# Editing a nanobody against a NifZ family protein

The target is a NifZ family protein from Desulfovibrio sp. X2, with this sequence: MRFRENDTVRLTDAITARPSFGELDEVHLRRGQLGAVIDTLGDCGAYEVEFILQKPVFGTDGSLIDVGKFCVVTLKEHQIEPDYGSALGDESD

The starting nanobody, numbered sequentially rather than by an antibody scheme: QVQLVESGGGLVRPGGSLRLSCAASGSIRYMLELGWYRQAPGKQRELVARIIGIRFTNYADSVKGRFTISRDNAKNAVYLQMNSLKPEDTAVYYCNAVPYERGGVEYWGQGTQVTVSS

Backbone model:
Amino acid sequence: MRFRENDTVRLTDAITARPSFGELDEVHLRRGQLGAVIDTLGDCGAYEVEFILQKPVFGTDGSLIDVGKFCVVTLKEHQIEPDYGSALGDESD
Amino acid sequence: QVQLVESGGGLVRPGGSLRLSCAASGSIRYMLELGWYRQAPGKQRELVARIIGIRFTNYADSVKGRFTISRDNAKNAVYLQMNSLKPEDTAVYYCNAVPYERGGVEYWGQGTQVTVSS
């Protein structure tokens, strides 16, 4: 498998997908949207990838106000590409 | 169903360290939240540390800088490294897990006692 658990990856193209967990509505994910690999699925080059739709919100005292919104989507290897390390806020546009 | 079992508690002197472990009977890979809570006699259960997804962690102010939560999906385990322990850390520590599926299901361990005393 090209990618491992905990790797940060980015979508190569926009997709509309049904998340792997629950009978949830479709999610719309953008080209270049970052996700994190949580599992590798067999030998077929598929992955379970976590996306953050809404970040957690914390109070000033550190309490959790809102857990946010996360989804897990099954993606094939060609639908994701490496992110270049941890430079999240300094990427070229 | 997932069962959670805590271990690693015990008696320790102030300033000492302990490492708590939470063993899961099934996969923790698909847990959105993994956390440690504690309850001292006569007090309400309170958050100690929590992982949300892969990237976010959240600590109670009273333990920030002293305690570190971590997960090991391959071993189906969650850990709490507790350093610079104080008598006020004395409590029963509970492991908690909440799946990505938003059905309101959550799992709790039975707890492990931590006592910080001279």
């Amino acid at each position: 498998m090209r990618f491992r658990e905990n790797d940060t990856v980015r979508l190569t193209d926009a997709i509309t997908a049904r998340p792997s967990f629950g009978e949830l509505d479709e999610v719309h994910l953008r080209r270049g949207q970052l996700g994190a690999v949580i599992d590798t699925l067999g030998d077929c080059g598929a992955y379970e990838v976590e996306f953050i739709l809404q970040k957690p919100v914390f109070g000033t005292d550190g309490s959790l106000i809102d857990v946010g919104k996360f989804c897990v989507v099954t993606l094939k290897e060609h639908q994701i590409e490496p992110d270049y390390g941890s430079a999240l806020g300094d990427e070229s546009d | 169903q997932v069962q959670l079992v805590e271990s690693g508690g015990g008696l320790v002197r102030p300033g000492g360290s302990l490492r708590l472990s939470c063993a899961a009977s099934g996969s923790i890979r698909y847990m959105l939240e993994l956390g440690w809570y504690r309850q001292a006699p006569g007090k309400q259960r309170e958050l100690v540390a929590r992982i949300i997804g892969i990237r976010f962690t959240n600590y109670a102010d009273s333990v920030k800088g002293r305690f570190t939560i971590s997960r090991d999906n391959a071993k189906n385990a969650v850990y709490l490294q507790m350093n610079s322990l104080k008598p006020e850390d004395t409590a029963v520590y509970y492991c908690n897990a909440v799946p990505y599926e938003r059905g309101g299901v959550e799992y709790w361990g039975q707890g492990t006692q931590v006592t910080v005393s001279s």

Every structure here was predicted, and every binding outcome was computed from those models rather than measured.

1. The first mutant, Y100E, was predicted to be very damaging relative to the starting design, our initial reference. The binder's Tyr100, in CDR3, had rested against target Phe21, Phe70 and Val72 and hydrogen-bonded to Glu50. With glutamate, no reliable binding pose emerged. An acid is probably a poor match for a greasy patch that already holds a negative charge.

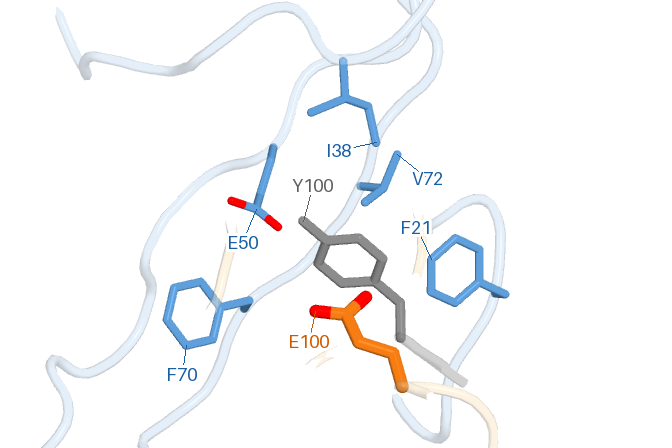
Y100E with target Phe21, Glu50, Phe70 and Val72, showing the old side chain in gray, the new one in orange and target residues in blue. The close-ups each come from a single predicted structure, whose polar contacts are dashed; the text counts only contacts that most of the models share.

2. With N58Y in CDR2, predicted binding was weaker. Like asparagine, tyrosine touched target Phe58 and hydrogen-bonded to the backbone of Gly62, and it also leaned against that glycine. However, binder Phe56 lost contact with target Phe70, so the larger ring may have disturbed the neighboring fit.

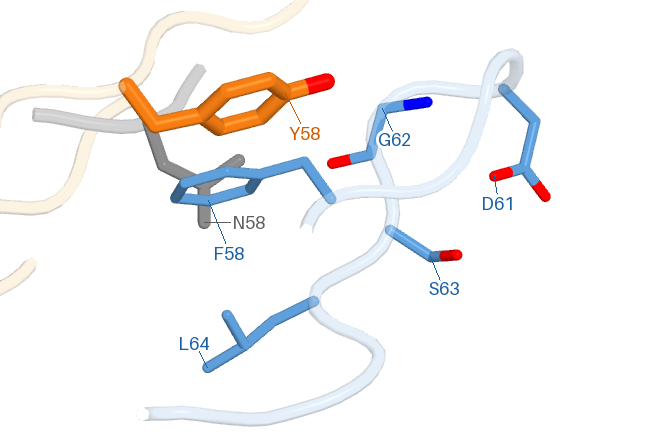
N58Y beside target Phe58 and Gly62.

3. E33D weakened the modelled interaction. This CDR1 glutamate had lain against target Val67, whereas aspartate only grazed Leu64. Binder Tyr30 also lost its packing with target Asp39 and Glu48. Since the charge was unchanged, the shorter reach is the likelier cause.

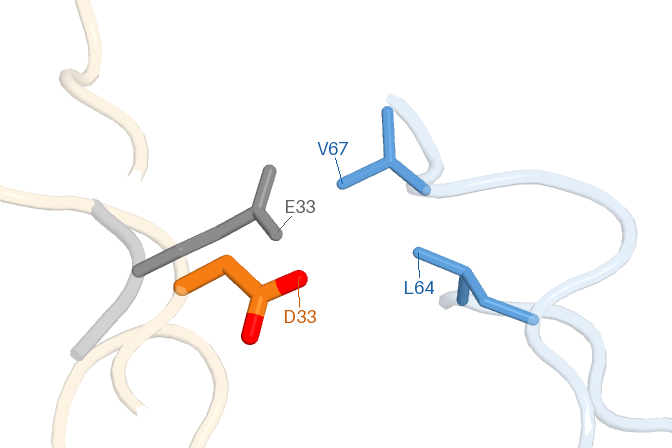
E33D near target Leu64 and Val67.

4. The CDR1 edit Y30H was predicted to be harmless, though no improvement, and the reference stayed. Tyrosine had touched target Phe21, Ile38, Asp39 and Glu48, with a hydrogen bond to Asp39. Histidine kept only Phe21. New contacts elsewhere, including binder Leu32 with target Val67, may have offset the losses.

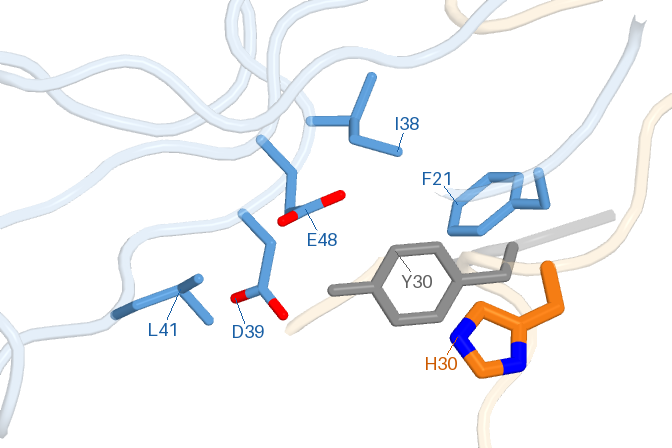
Y30H with target Phe21, Ile38, Asp39 and Glu48.

5. Predicted affinity fell with R55V in CDR2. Arginine had lain along target Ile52, while valine met Leu88 and Gly89 near the end of the target chain. Those contacts were apparently a poor substitute for what a long, positively charged side chain offered this acidic protein.

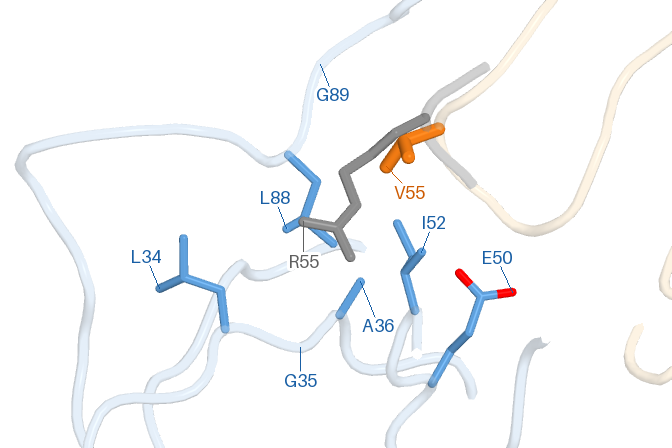
R55V with target Ile52, Leu88 and Gly89.

6. E101P, in CDR3, was predicted to be harmful. Glutamate had only brushed target Phe21 and Gly22, and proline sat more closely against Phe21. But binder Glu33 and Ile52 both lost touch with target Val67. Proline restricts the backbone, which may have shifted how the nanobody sat.

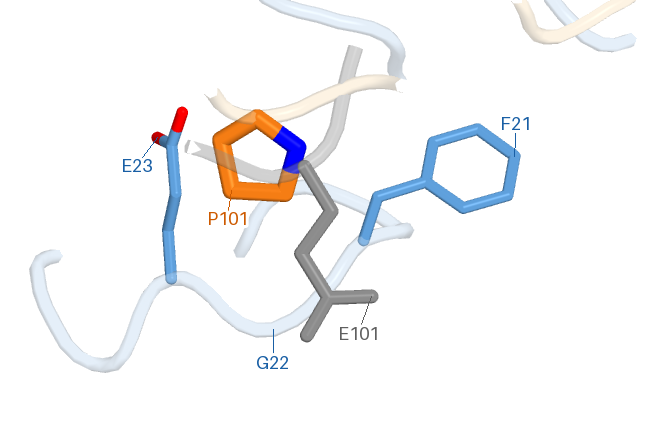
E101P next to target Phe21 and Gly22.

7. Y100K made predicted binding much weaker. Lysine formed a salt bridge with target Glu50 and still touched Val72, but gave up tyrosine's contacts with Phe21 and Phe70. In CDR1, binder Arg29 and Tyr30 also lost some packing. Pairing the charge apparently could not make up for the poorer fit.

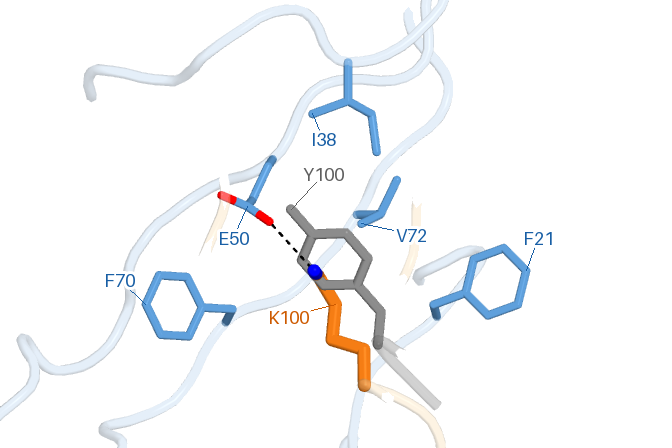
Y100K with target Phe21, Glu50, Phe70 and Val72.

8. For G53M in CDR2, predicted affinity fell sharply. Glycine had just skimmed target Glu50 and Phe70, and methionine pressed against both, as well as target Ile52. Meanwhile, binder Glu33 and Ile52 lost target Val67, and binder Phe56 lost Phe70. There was probably too little room for a side chain without displacing its neighbors.

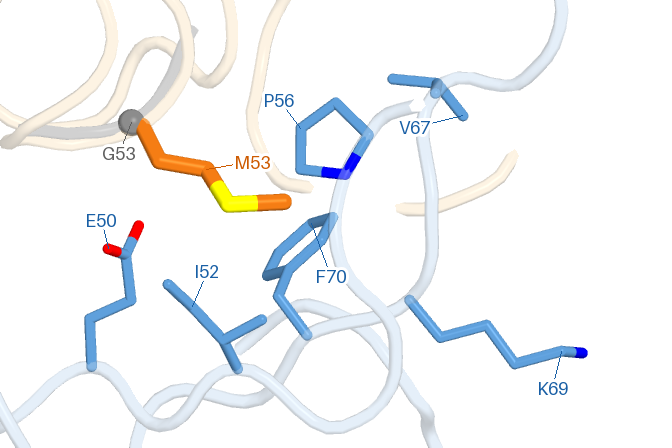
G53M among target Glu50, Ile52 and Phe70.

9. I52L was predicted to be tolerated, with no clear gain, and was not carried forward. This CDR2 isoleucine had nestled among target Pro56, Phe58, Leu64, Val67 and Phe70, and leucine kept all but Phe58. The hydrophobic patch seemed to accept either shape of a similarly sized side chain.

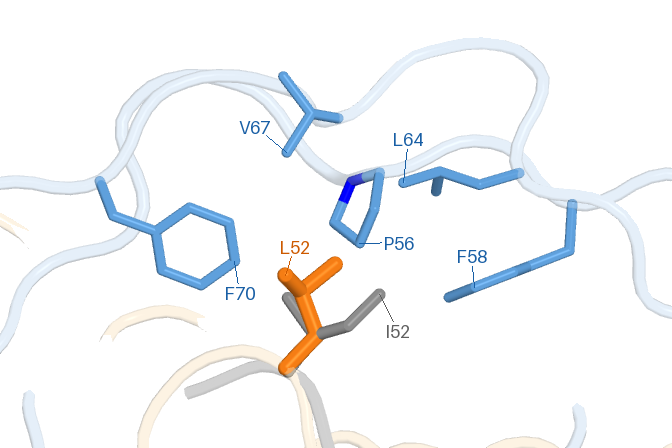
I52L with target Pro56, Phe58, Leu64, Val67 and Phe70.

10. With F56I in CDR2, the modelled interaction got stronger, and this mutant became the reference. Isoleucine kept phenylalanine's contacts with target Pro56 and Phe70 but dropped Ile52 and Lys55. Next door, binder Arg55 gained hydrogen bonds to target Thr8 and the backbone of Asn6. The smaller side chain may have let the loop settle better, although those bonds had also appeared with Y100K and so cannot explain the gain alone.

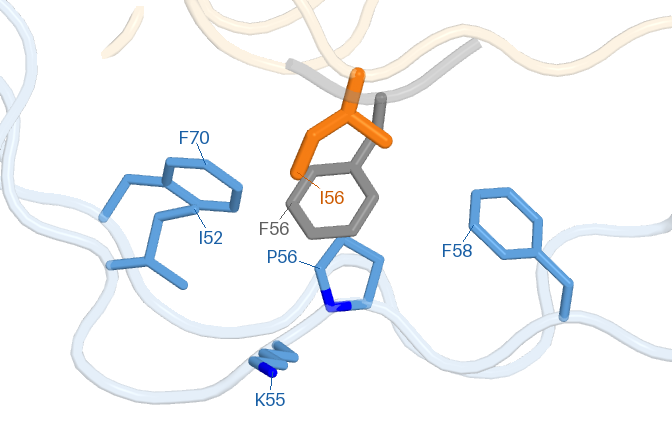
F56I with target Ile52, Lys55, Pro56 and Phe70.

11. Predicted affinity rose with I54V, which joined F56I in the reference. In the previous reference, this CDR2 isoleucine had touched target Ile38. Valine instead sat against Asn6, Ala36 and Glu50, while keeping the hydrogen bond from its own backbone to Glu50. Shedding one carbon plausibly gave a snugger fit against the target's strands.

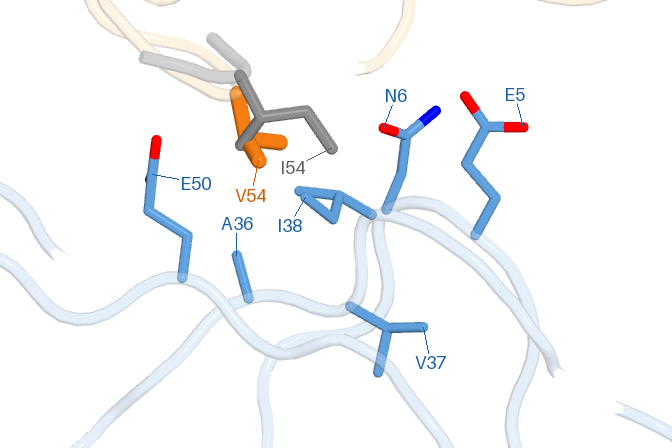
I54V with target Asn6, Ala36, Ile38 and Glu50.

12. Y100P was predicted to be severely damaging. Proline made no consistent contact with the target, giving up tyrosine's packing and its hydrogen bond to Glu50. Binder Asn58 also lost its bond to target Gly62. Short and unable to donate a hydrogen bond, proline probably could neither fill the site nor satisfy its acid.

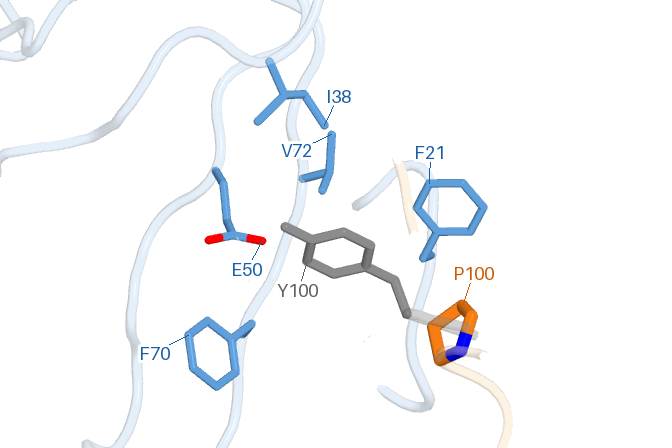
Y100P near target Phe21, Glu50, Phe70 and Val72.

13. Y100W left the modelled interaction much weaker. Tryptophan touched all of tyrosine's target partners and added Cys71, but did not hydrogen-bond to Glu50. Binder Tyr30 also lost target Glu48, and binder Glu33 lost Val67. The missing bond, the extra bulk or both may have been responsible.

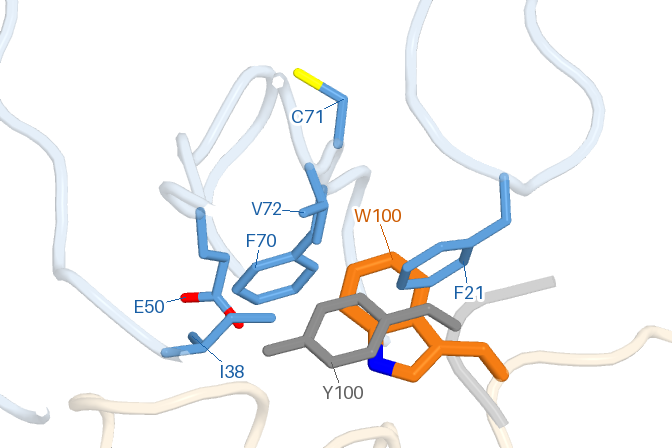
W100 in the Y100W edit, with target Phe21, Glu50, Phe70, Cys71 and Val72.

14. Y100K, tried now alongside F56I and I54V, made predicted affinity drop steeply. Lysine reached target Phe21 this time, as well as touching Val72 and forming a salt bridge with Glu50. It still missed tyrosine's contact with Phe70, and binder Tyr30 lost its hydrogen bond to target Asp39. A slender, flexible chain seemed to fill this site poorly in either background.

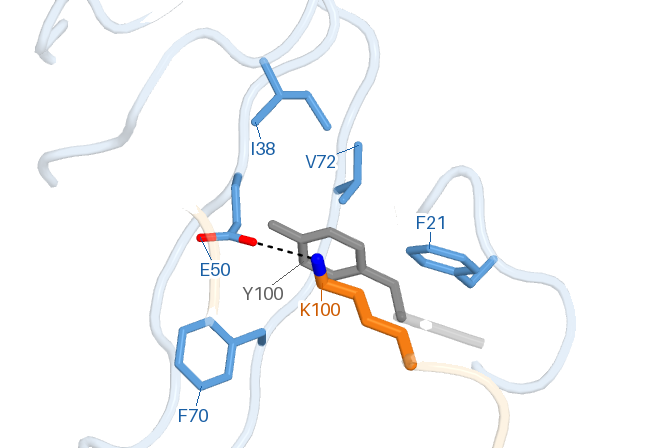
Y100K beside target Phe21, Glu50, Phe70 and Val72.

15. R50I, in CDR2, was predicted to be advantageous and was added to the reference. Arginine had touched target Leu64, whereas isoleucine lay against Phe58. The binder's framework residue Asp61 also gained packing and a backbone-to-backbone hydrogen bond with the target's Asp61. A compact hydrophobic side chain probably suited the aromatic ring and let this target loop draw closer.

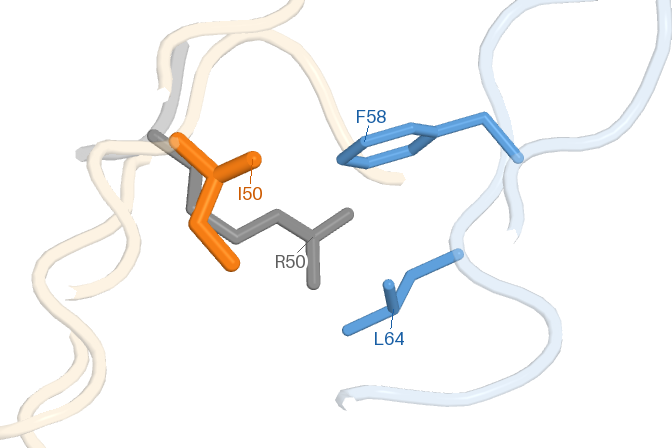
R50I with target Phe58 and Leu64.

16. With Y100R, predicted binding was essentially unchanged, and the reference kept tyrosine. Arginine retained target Phe21 and Val72 and formed a salt bridge with Glu50, but lost Phe70 and Ile38, which tyrosine now also touched. Its flat, hydrogen-bonding tip may stand in for tyrosine better than lysine's does. The contacts alone do not explain the difference, however, and lysine was never tried alongside R50I.

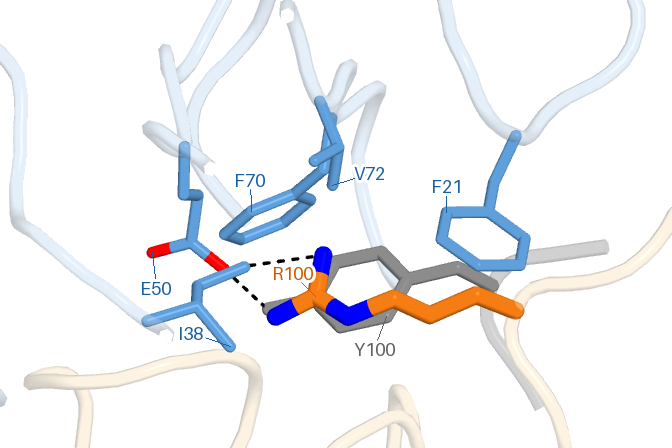
Y100R with target Phe21, Ile38, Glu50, Phe70 and Val72.

17. G53D was predicted to be very harmful. Where glycine had scarcely met target Glu50 and Phe70, aspartate pushed against both, placing like charges close together. Binder Val54 lost target Asn6 and Ala36, along with its backbone hydrogen bond to Glu50. Repulsion probably added to the crowding suggested by methionine.

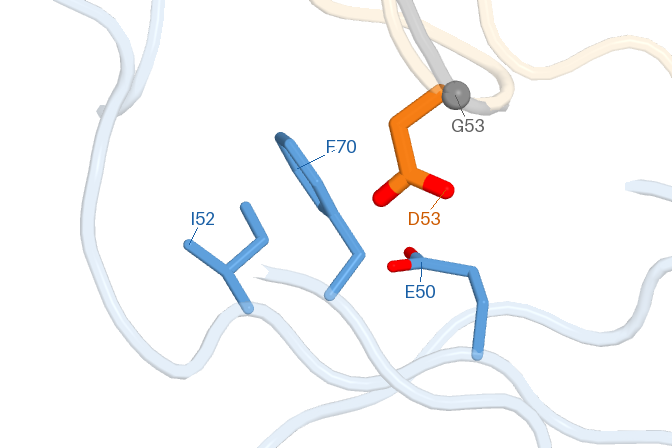
G53D beside target Glu50 and Phe70.

18. Predicted binding was far weaker with Y100S. Serine only brushed target Phe21, giving up tyrosine's contacts with Ile38, Glu50, Phe70 and Val72. The backbone hydrogen bond between binder Asp61 and target Asp61 also disappeared. Serine has a hydroxyl too, but was presumably too short to deliver it to Glu50 or cover the surrounding patch.

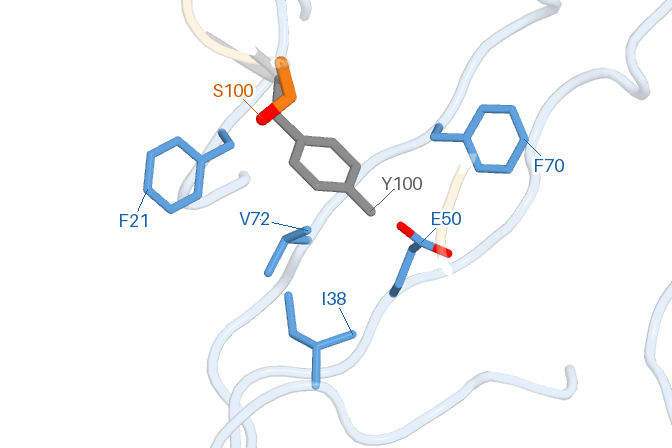
Y100S with target Phe21, Ile38, Glu50, Phe70 and Val72.

The best design overall was mutant 15, carrying the CDR2 edits R50I, I54V and F56I. Its predicted binding was much stronger than that of the starting design, and its interface was modelled with confidence.

Its sequence: QVQLVESGGGLVRPGGSLRLSCAASGSIRYMLELGWYRQAPGKQRELVAIIIGVRITNYADSVKGRFTISRDNAKNAVYLQMNSLKPEDTAVYYCNAVPYERGGVEYWGQGTQVTVSS

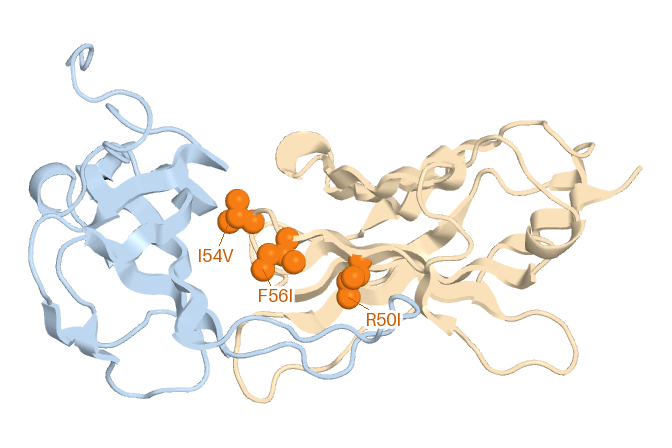
The final complex, with the target in pale blue, the binder in pale orange and the side chains changed by R50I, I54V and F56I as orange spheres.

Against this target, the predictions favor compact hydrophobic side chains in CDR2. Isoleucines at binder positions 50, 52 and 56 together cover target Pro56, Phe58, Leu64, Val67 and Phe70, and leucine is tolerated at 52. Valine suits position 54, beside target Ala36 and Glu50. Binder Gly53 is best left alone, since both larger residues tried there were predicted to be very damaging.

At binder position 100, the predictions favor a long, flat-ended side chain that can bond to target Glu50 while lying against Phe21 and Val72. Tyrosine did this, and arginine was comparable in the one background tested. Glutamate, lysine, proline, serine and tryptophan are all strongly disfavored.

Around these positions, the models favor keeping the binder's Arg55 and Asn58 for their hydrogen bonds and Glu33 for its reach to target Val67. Binder Arg29 forms salt bridges with target Glu5 and Asp39, though it was never edited, and position 30 accepts tyrosine or histidine. The predictions argue against proline at binder positions 100 and 101, extra bulk at 53 and 58, and acidic side chains next to target Glu50.